The target is a JAB domain-containing protein from Rhodanobacteraceae, possibly a single domain of it, with the sequence: MTTQLKCTPQIIETTLRHLREGGEHDVETVVLWLGHATAEVTQITEAYRPDQVATFDRFHISSEAMRAVMAHLRKTRAKIVAQVHSHPREAFHSAADDEWAIVRHAGAHSLVVPNFAEDTTLNNFFDQVAAYELSSDDRWMHIELRTALKLEEP

The starting design is a 94-residue minibinder with the sequence: GNNKKLSELSLKDLKEIADAIVAFAESENADEYEGEFTITVAGVDFELDVTFELIDGDYIDMEIVFGDEVLFVYGTRSEDDPDEYDYVFAKVQR

Co-folded model of the target and the binder:
Amino acid sequence: MTTQLKCTPQIIETTLRHLREGGEHDVETVVLWLGHATAEVTQITEAYRPDQVATFDRFHISSEAMRAVMAHLRKTRAKIVAQVHSHPREAFHSAADDEWAIVRHAGAHSLVVPNFAEDTTLNNFFDQVAAYELSSDDRWMHIELRTALKLEEP
Amino acid sequence: GNNKKLSELSLKDLKEIADAIVAFAESENADEYEGEFTITVAGVDFELDVTFELIDGDYIDMEIVFGDEVLFVYGTRSEDDPDEYDYVFAKVQR
């Protein structure tokens, strides 16, 4: 059963800003979507960019940066519900993305933005972005972003 | 042991590890633990370095190290079963 994600347009705009900043330097970027989940709905409340080092085709988050994420989660009582990262070209979840996904729990989401987010906007986000959900069988399953993510007012 | 990595374990196996660490800390009445923790999961012996903290009686925060892998665990009590925890697993990219 796919959990419904809800976020504001601001979450998407903030995410795309971070991804474009990485793209200006020809590097990938990952942003974490933090929020609170029920059985039916996950409310995304924050787009969080962890400290990271990245290259043309990968990103790295140090243990120290991840400890900072964990401290932030304790303070806000939030959980990591999704990762959103850029690719230099096509939006898909590679075998490397499967192996090295940051977030691993059933119902976790992974979104991939093509072309370093150069042409991605709020208006075309749902057309450009590939979305995946981690199944209870520990497999990243391609899903339809338009059915999985709903925009809501601030 | 063998050559298995934490990243190769199933979600069920990762939950088993997390639950075992919580159970150990609870049996010691400890809200903090830092040290080695050995467990057999999926037929494999793991010698883990663990940092564990129970915060406000209902949040679990763990760092589990095995070889060159680090697994971060955040847990809250399950609404469906107060004796269970719901975990989020996160790992550091290599």

The site has two parts. A target helix presents Met66 and Met70 alongside Arg67 and Arg74, with Arg77 just beyond, and the binder lays its β-sheet over these residues. Nearby, the target's stretch from Trp100 to His105 makes backbone hydrogen bonds with the binder's fifth strand and N-terminal loop. Every structure and outcome here comes from prediction, and none has been measured. Each mutant is compared with the baseline, the best design up to that point, and mutations always refer to the binder.

## A90K

Ala90, in the binder's fifth strand, rests against the target's Met66 and Ile102. The A90K mutant ranks far worse than the starting design. No reliable binding mode emerges, probably because a long, charged side chain cannot be accommodated between these hydrophobic neighbours.

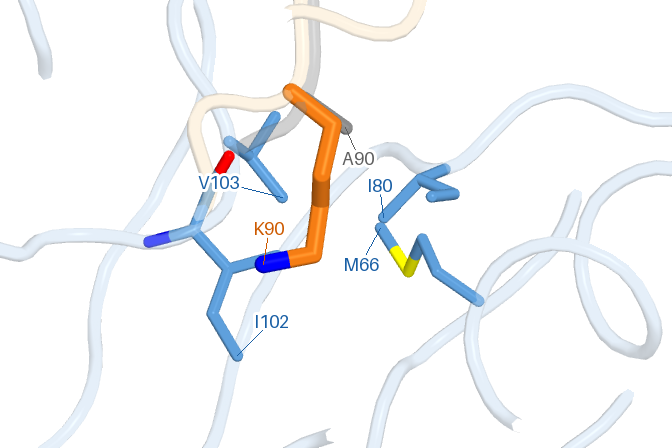
A90K laid onto the baseline pose near target Met66, Ile80 and Ile102, with the old side chain gray, the new one orange and target residues blue. These views use one predicted model apiece and draw its polar contacts as dashes; only those that persist from model to model count as bonds in the text.

## Y59R+F72L

Tyr59, in the third strand, lies against the target's Arg77, while Phe72, in the fourth, covers the target's Met66, Arg67 and Met70. The pair of mutations is predicted to destabilize the complex severely. Arg59 brings a positive charge close to Arg77, Leu72 reaches only Met66, and three hydrogen bonds to the target's Arg104 disappear. Repulsion and reduced hydrophobic cover are both plausible causes, and this mutant cannot separate them.

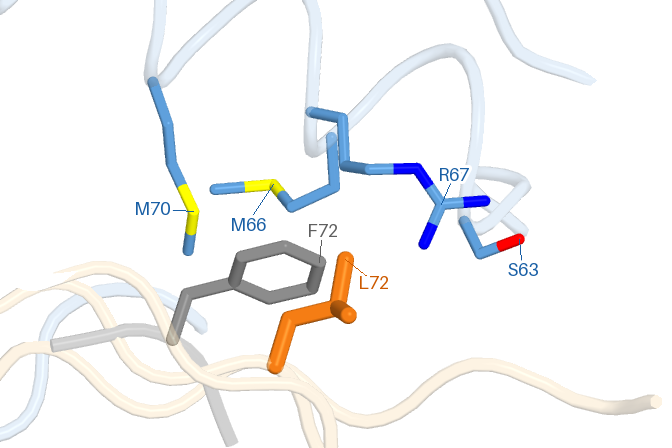
F72L beside target Ser63, Met66, Arg67 and Met70.

## I55H

Ile55, in the second strand, leans on the target's Arg74. With histidine there, the ranking is essentially unchanged. His55 meets the same arginine, which suggests that this contact does not require an aliphatic side chain. The baseline keeps isoleucine.

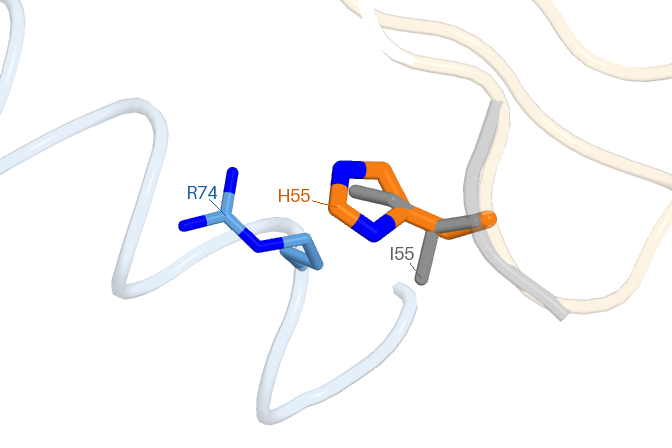
I55H beside target Arg74.

## L14R+F89L

Leu14, in the first helix, only grazes the target's Arg104, whereas Phe89, in the fifth strand, packs against it and pairs with its backbone. This mutant ranks worse. The binder shifts, so that Leu89 contacts the target's Met66 and pairs with Ile102 instead, while Arg14 brushes Glu99 and Trp100. The binder's Lys15 finds new polar partners, but Ser7 and Leu9 lose their hydrogen bonds to Arg104. Either mutation could be responsible for this apparently less favorable register.

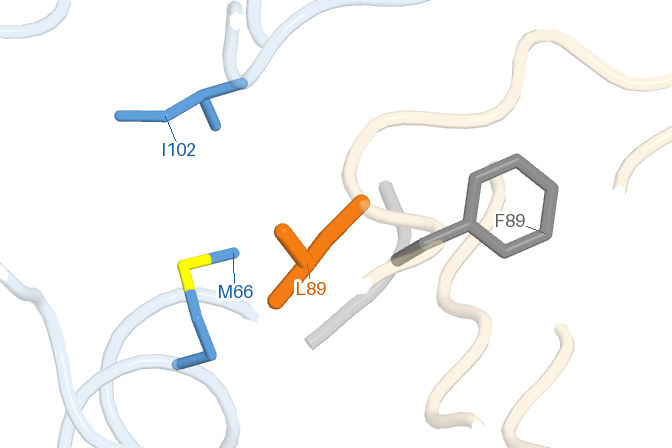
F89L near target Met66 and Ile102, with the old binder laid onto the new pose.

## Y74R+A90K

The binder's Tyr74, in the fourth strand, sits on the target's Met70, and Ala90 contacts Met66 and Ile102. A large destabilization is predicted, and the mutant has no dependable pose. Since A90K does the same alone, little can be learned here about arginine at binder position 74.

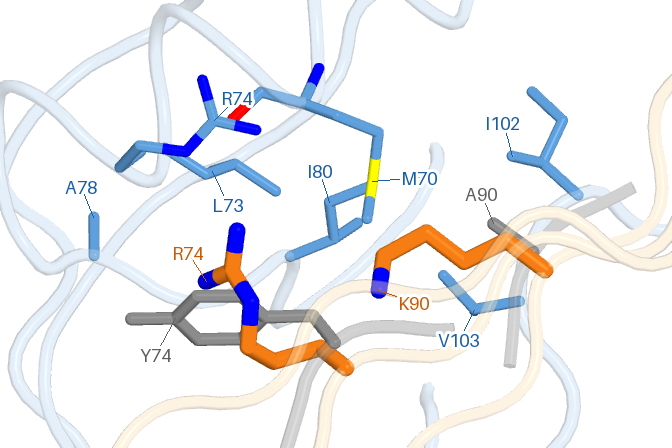
Y74R+A90K with target Met70, Leu73, Arg74, Ile80 and Ile102.

## R94E

Arg94, the binder's last residue, lies against the target's Trp100. Reversing its charge leaves the predicted stability about the same. Glu94 hydrogen-bonds to the target's Ser63 instead, so the terminus seems able to trade one contact for another. The mutation is not retained.

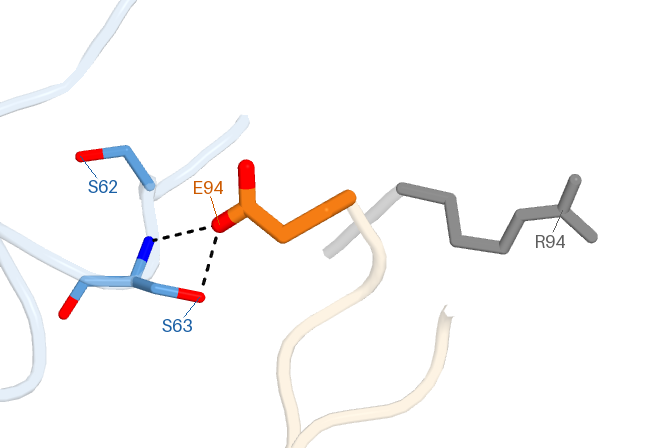
R94E near target Ser62 and Ser63, with the old binder laid onto the new pose.

## Y59D+D61N

In the third strand, Tyr59 contacts the target's Arg77 and Asp61 forms a salt bridge with its Arg74. The double mutant ranks below the baseline. Asp59 gains a salt bridge to Arg77, and the binder's Glu53 takes over the one to Arg74, but Asn61 scarcely reaches the target's Met70 and the binder's Gln93 loses several contacts. Additional charge pairing may be a poor substitute for the tyrosine's packing, although neither mutation is isolated.

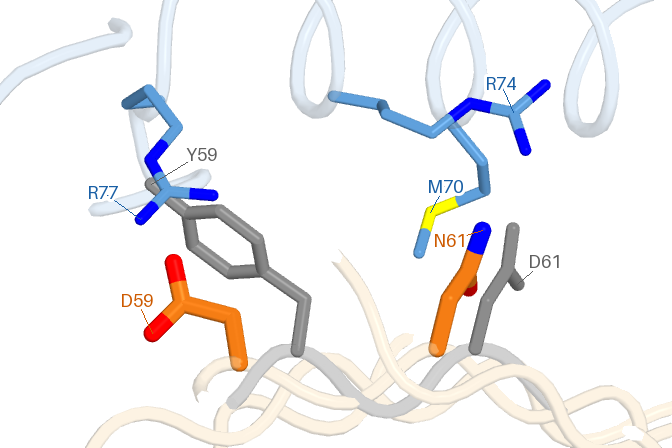
Y59D+D61N with target Met70, Arg74 and Arg77.

## F72W+K91R

Phe72 covers the target's methionine patch. Lys91, in the fifth strand, lies along the target's Trp100 and hydrogen-bonds to the backbone of Glu99 and Ile102. Together, the two mutations are predicted to destabilize the complex. Trp72 keeps the phenylalanine's contacts and adds the target's Ser63. Arg91 keeps the hydrogen bonds but leaves Trp100 and approaches the target's Arg104. That repulsion is one possible cause, and the bulk of the tryptophan is another.

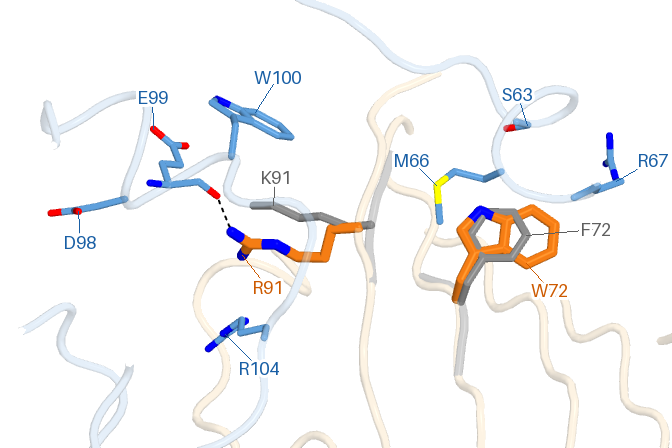
F72W+K91R with target Ser63, Met66, Arg67, Glu99, Trp100 and Arg104.

## L14I+F72K

Leu14 makes only marginal contact with the target's Arg104, while Phe72 spans its Met66, Arg67 and Met70. This mutant ranks far worse, and no convincing complex is obtained. F72K is the likelier cause, since it places a positive charge on two methionines and beside an arginine, but a contribution from L14I cannot be excluded.

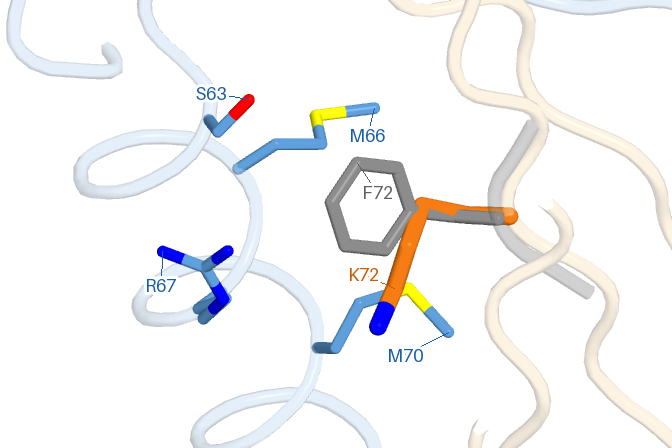
F72K laid onto the baseline pose near target Ser63, Met66, Arg67 and Met70.

## D61I

Asp61 is the salt-bridge partner of the target's Arg74. Replacing it with isoleucine makes no appreciable difference to the ranking. Ile61 packs against the target's Met70 and Arg74, while the binder's Glu53 supplies a replacement salt bridge, which probably compensates for the lost charge. The starting design remains the baseline.

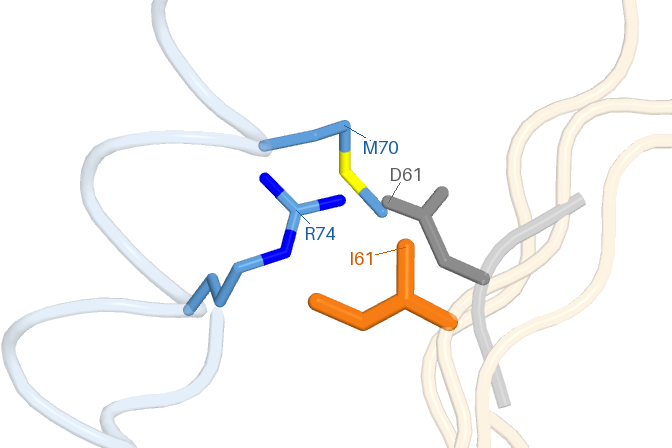
D61I beside target Met70 and Arg74.

## V88S

Val88, in the fifth strand, contacts the target's His105. Serine here is predicted to stabilize the complex greatly. Ser88 stays against His105 and adds a hydrogen bond to the target's Lys79. Elsewhere, the binder's Leu14 settles onto Arg104, while its Lys91 gains a hydrogen bond to Ala101 and loses contact with Trp100. A small hydroxyl-bearing residue probably suits these polar surroundings better than valine and lets the strand reseat. V88S becomes the baseline.

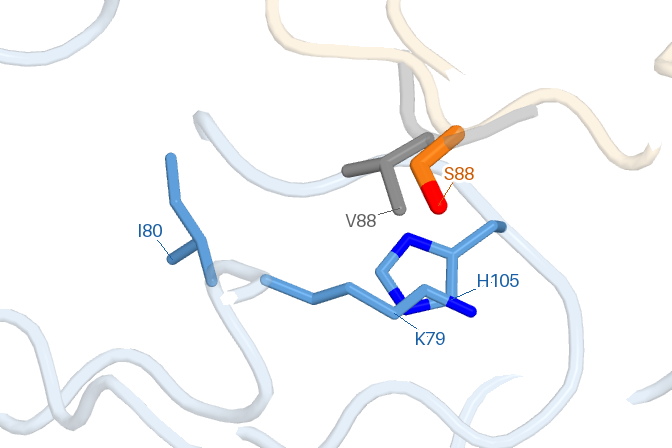
V88S with target Lys79, Ile80 and His105.

## S7D+R94S

Ser7, in the N-terminal loop, makes a backbone hydrogen bond to the target's Arg104, and Arg94 now barely reaches the target's His60. The mutant ranks level with the new baseline. Asp7 forms a salt bridge with Arg104 but also sits near the target's Glu99, so attraction and repulsion may cancel. Ser94 is as peripheral as the arginine was. Neither mutation is kept.

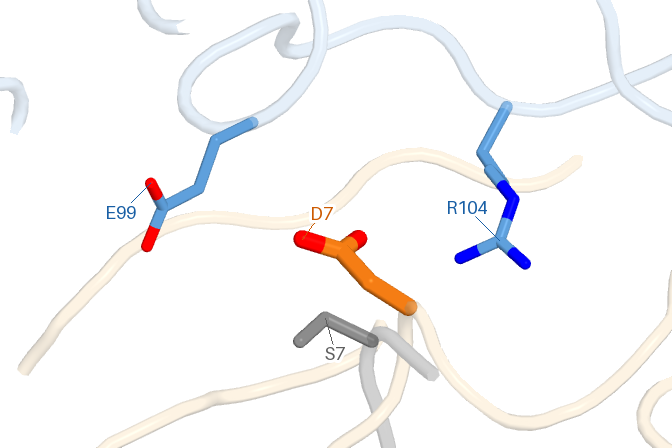
S7D with target Glu99 and Arg104.

## A90T+K91I

In the current baseline, Ala90 only brushes the target's Ile80 and Ile102, while Lys91 hydrogen-bonds to the backbone of Glu99, Ala101 and Ile102. This combination ranks better. Thr90 packs against the target's Met66 and Ile102 and hydrogen-bonds to the Ile102 backbone, whereas Ile91 makes just a glancing contact with Arg104. The binder's Tyr74 gains contact with Ile80, and Ser88 moves its hydrogen bond from Lys79 to His105.

Threonine plausibly fills a space too tight for lysine, and both new residues favor β-strands, but the credit cannot be divided between them. Both join V88S in the baseline.

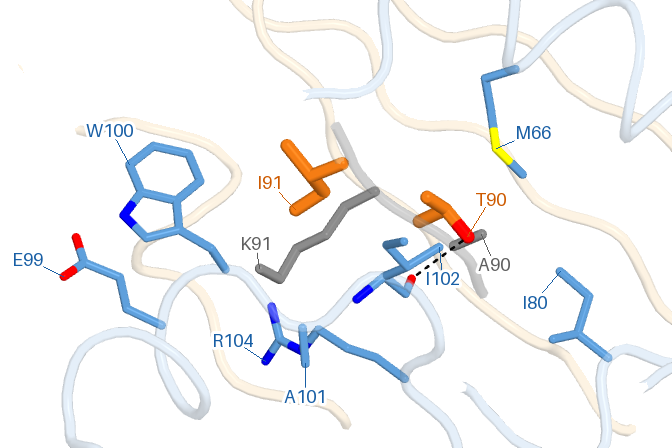
A90T+K91I with target Met66, Ile80, Glu99, Ile102 and Arg104.

## S10T+E79L

Both of these binder positions lie in loops: Ser10 skims the target's Arg104 and Asp138, and Glu79 has no persistent partner. The predicted stability hardly moves. Thr10 remains marginal, and Leu79 touches the target's Thr38, apparently too far from the main site to matter. The baseline stands.

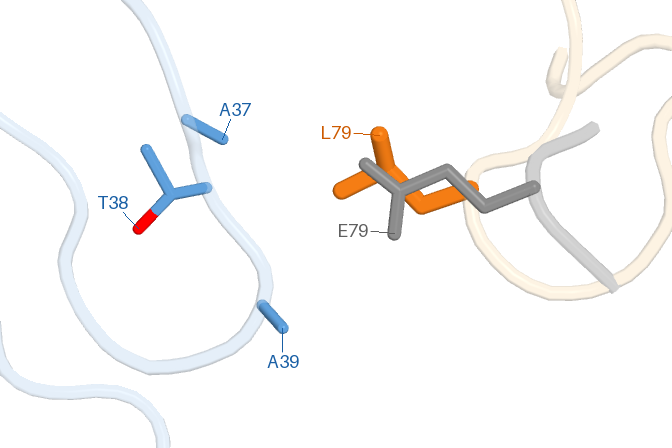
E79L, in the double mutant, near target Ala37, Thr38 and Ala39.

## E79L

Here the binder's Glu79, which lacks a lasting target contact, is mutated alone. The ranking is again unchanged. Leu79 only grazes the target's Thr38 and Ala39, supporting the view that this loop position contributes little, and it is not adopted.

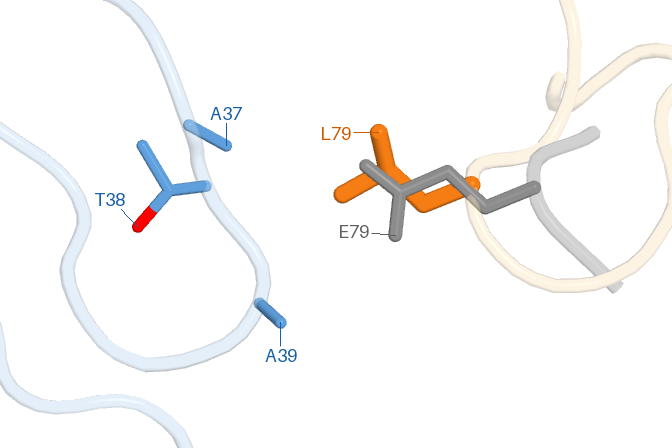
E79L alone, near target Ala37, Thr38 and Ala39.

## D61T+Q93P

Asp61 packs against the target's Arg74 and forms a salt bridge with it, and Gln93, at the end of the fifth strand, rests on the target's Trp100. The mutant ranks about as well as the baseline, which is kept. Thr61 contacts the target's Met70 and Arg74, the binder's Glu53 again supplies the salt bridge, and Pro93 just touches the target's Ser63. As with isoleucine, packing and a neighbouring acid seem able to stand in for the aspartate.

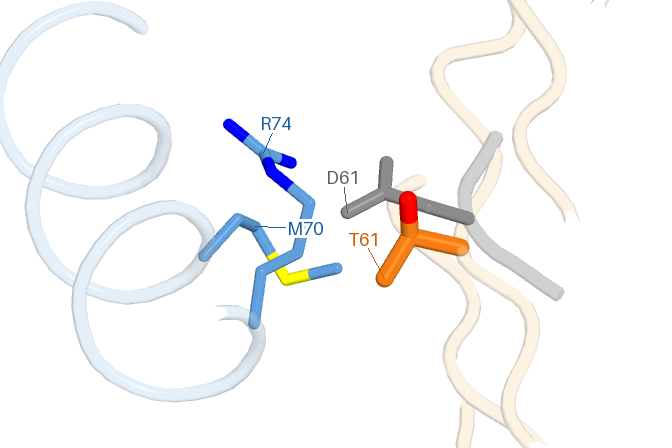
D61T beside target Met70 and Arg74.

## Q93P

This mutant changes only Gln93, which lies against the target's Trp100. Neither stabilization nor destabilization is predicted. Pro93 also packs on the tryptophan, suggesting that the glutamine's amide is dispensable. The baseline retains Gln93.

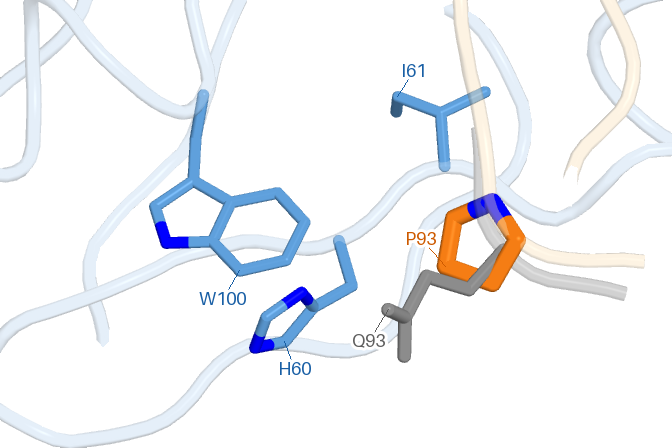
Q93P with target His60, Ile61 and Trp100.

## L11Y

Leu11, in the first helix, nestles among the target's Arg104, His105, Leu134 and Asp138, and its backbone hydrogen-bonds to Asp138. Tyrosine is predicted to destabilize the complex sharply. Tyr11 keeps that hydrogen bond but packs only against His105 and Ala106, and the binder's Ser88 and Thr90 lose their hydrogen bonds to the target. The ring is probably too large for the recess and disturbs the seating of the fifth strand, so leucine stays.

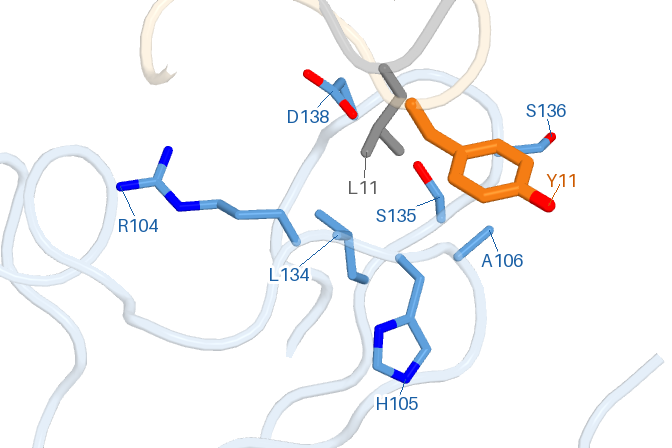
L11Y with target Arg104, His105, Ala106, Leu134 and Asp138.

## The resulting design

The best design carries V88S+A90T+K91I. It ranks far better than the starting design, and its interface is predicted with confidence. Its sequence is: GNNKKLSELSLKDLKEIADAIVAFAESENADEYEGEFTITVAGVDFELDVTFELIDGDYIDMEIVFGDEVLFVYGTRSEDDPDEYDYSFTIVQR

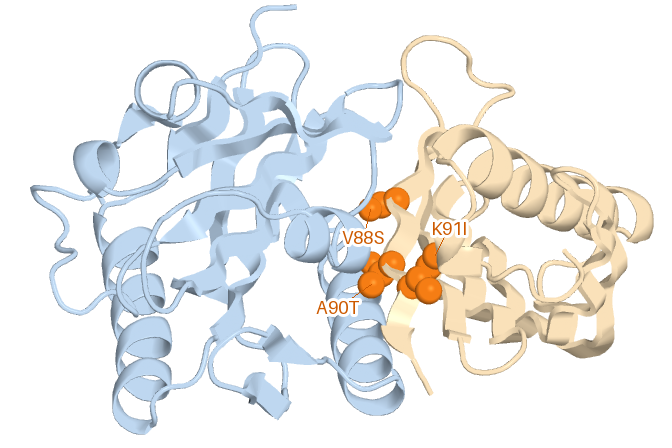
The whole final complex, with the target pale blue, the binder pale orange and the side chains that differ from the start as orange spheres.

## What the target asks of a binder

The predictions favor a fifth strand that pairs with the target's Arg104 backbone through Phe89 and carries compact side chains on either side. Serine at binder position 88, beside the target's His105, gives the clearest gain. Threonine at 90, against the target's Met66 and Ile102, is favored in combination with isoleucine at 91. Position 11 is best served by leucine in the recess by the target's Leu134.

Over the target helix, the favored design keeps the aromatic Phe72 and Tyr74 on the methionines and Tyr59 against Arg77, although these positions are tested only in double mutants. The binder's Asp58, Asp61 and Glu63 pair with the target's Arg77, Arg74 and Arg67, but position 61 also accepts isoleucine or threonine with Glu53 nearby. Binder positions 7, 10, 55, 79, 93 and 94 tolerate the substitutions tried.

The predictions argue against lysine at 90, tyrosine at 11 and changes that pull the binder out of register with the target's Arg104. More tentatively, they disfavor replacing Phe72 or placing positive charge near the target's arginines.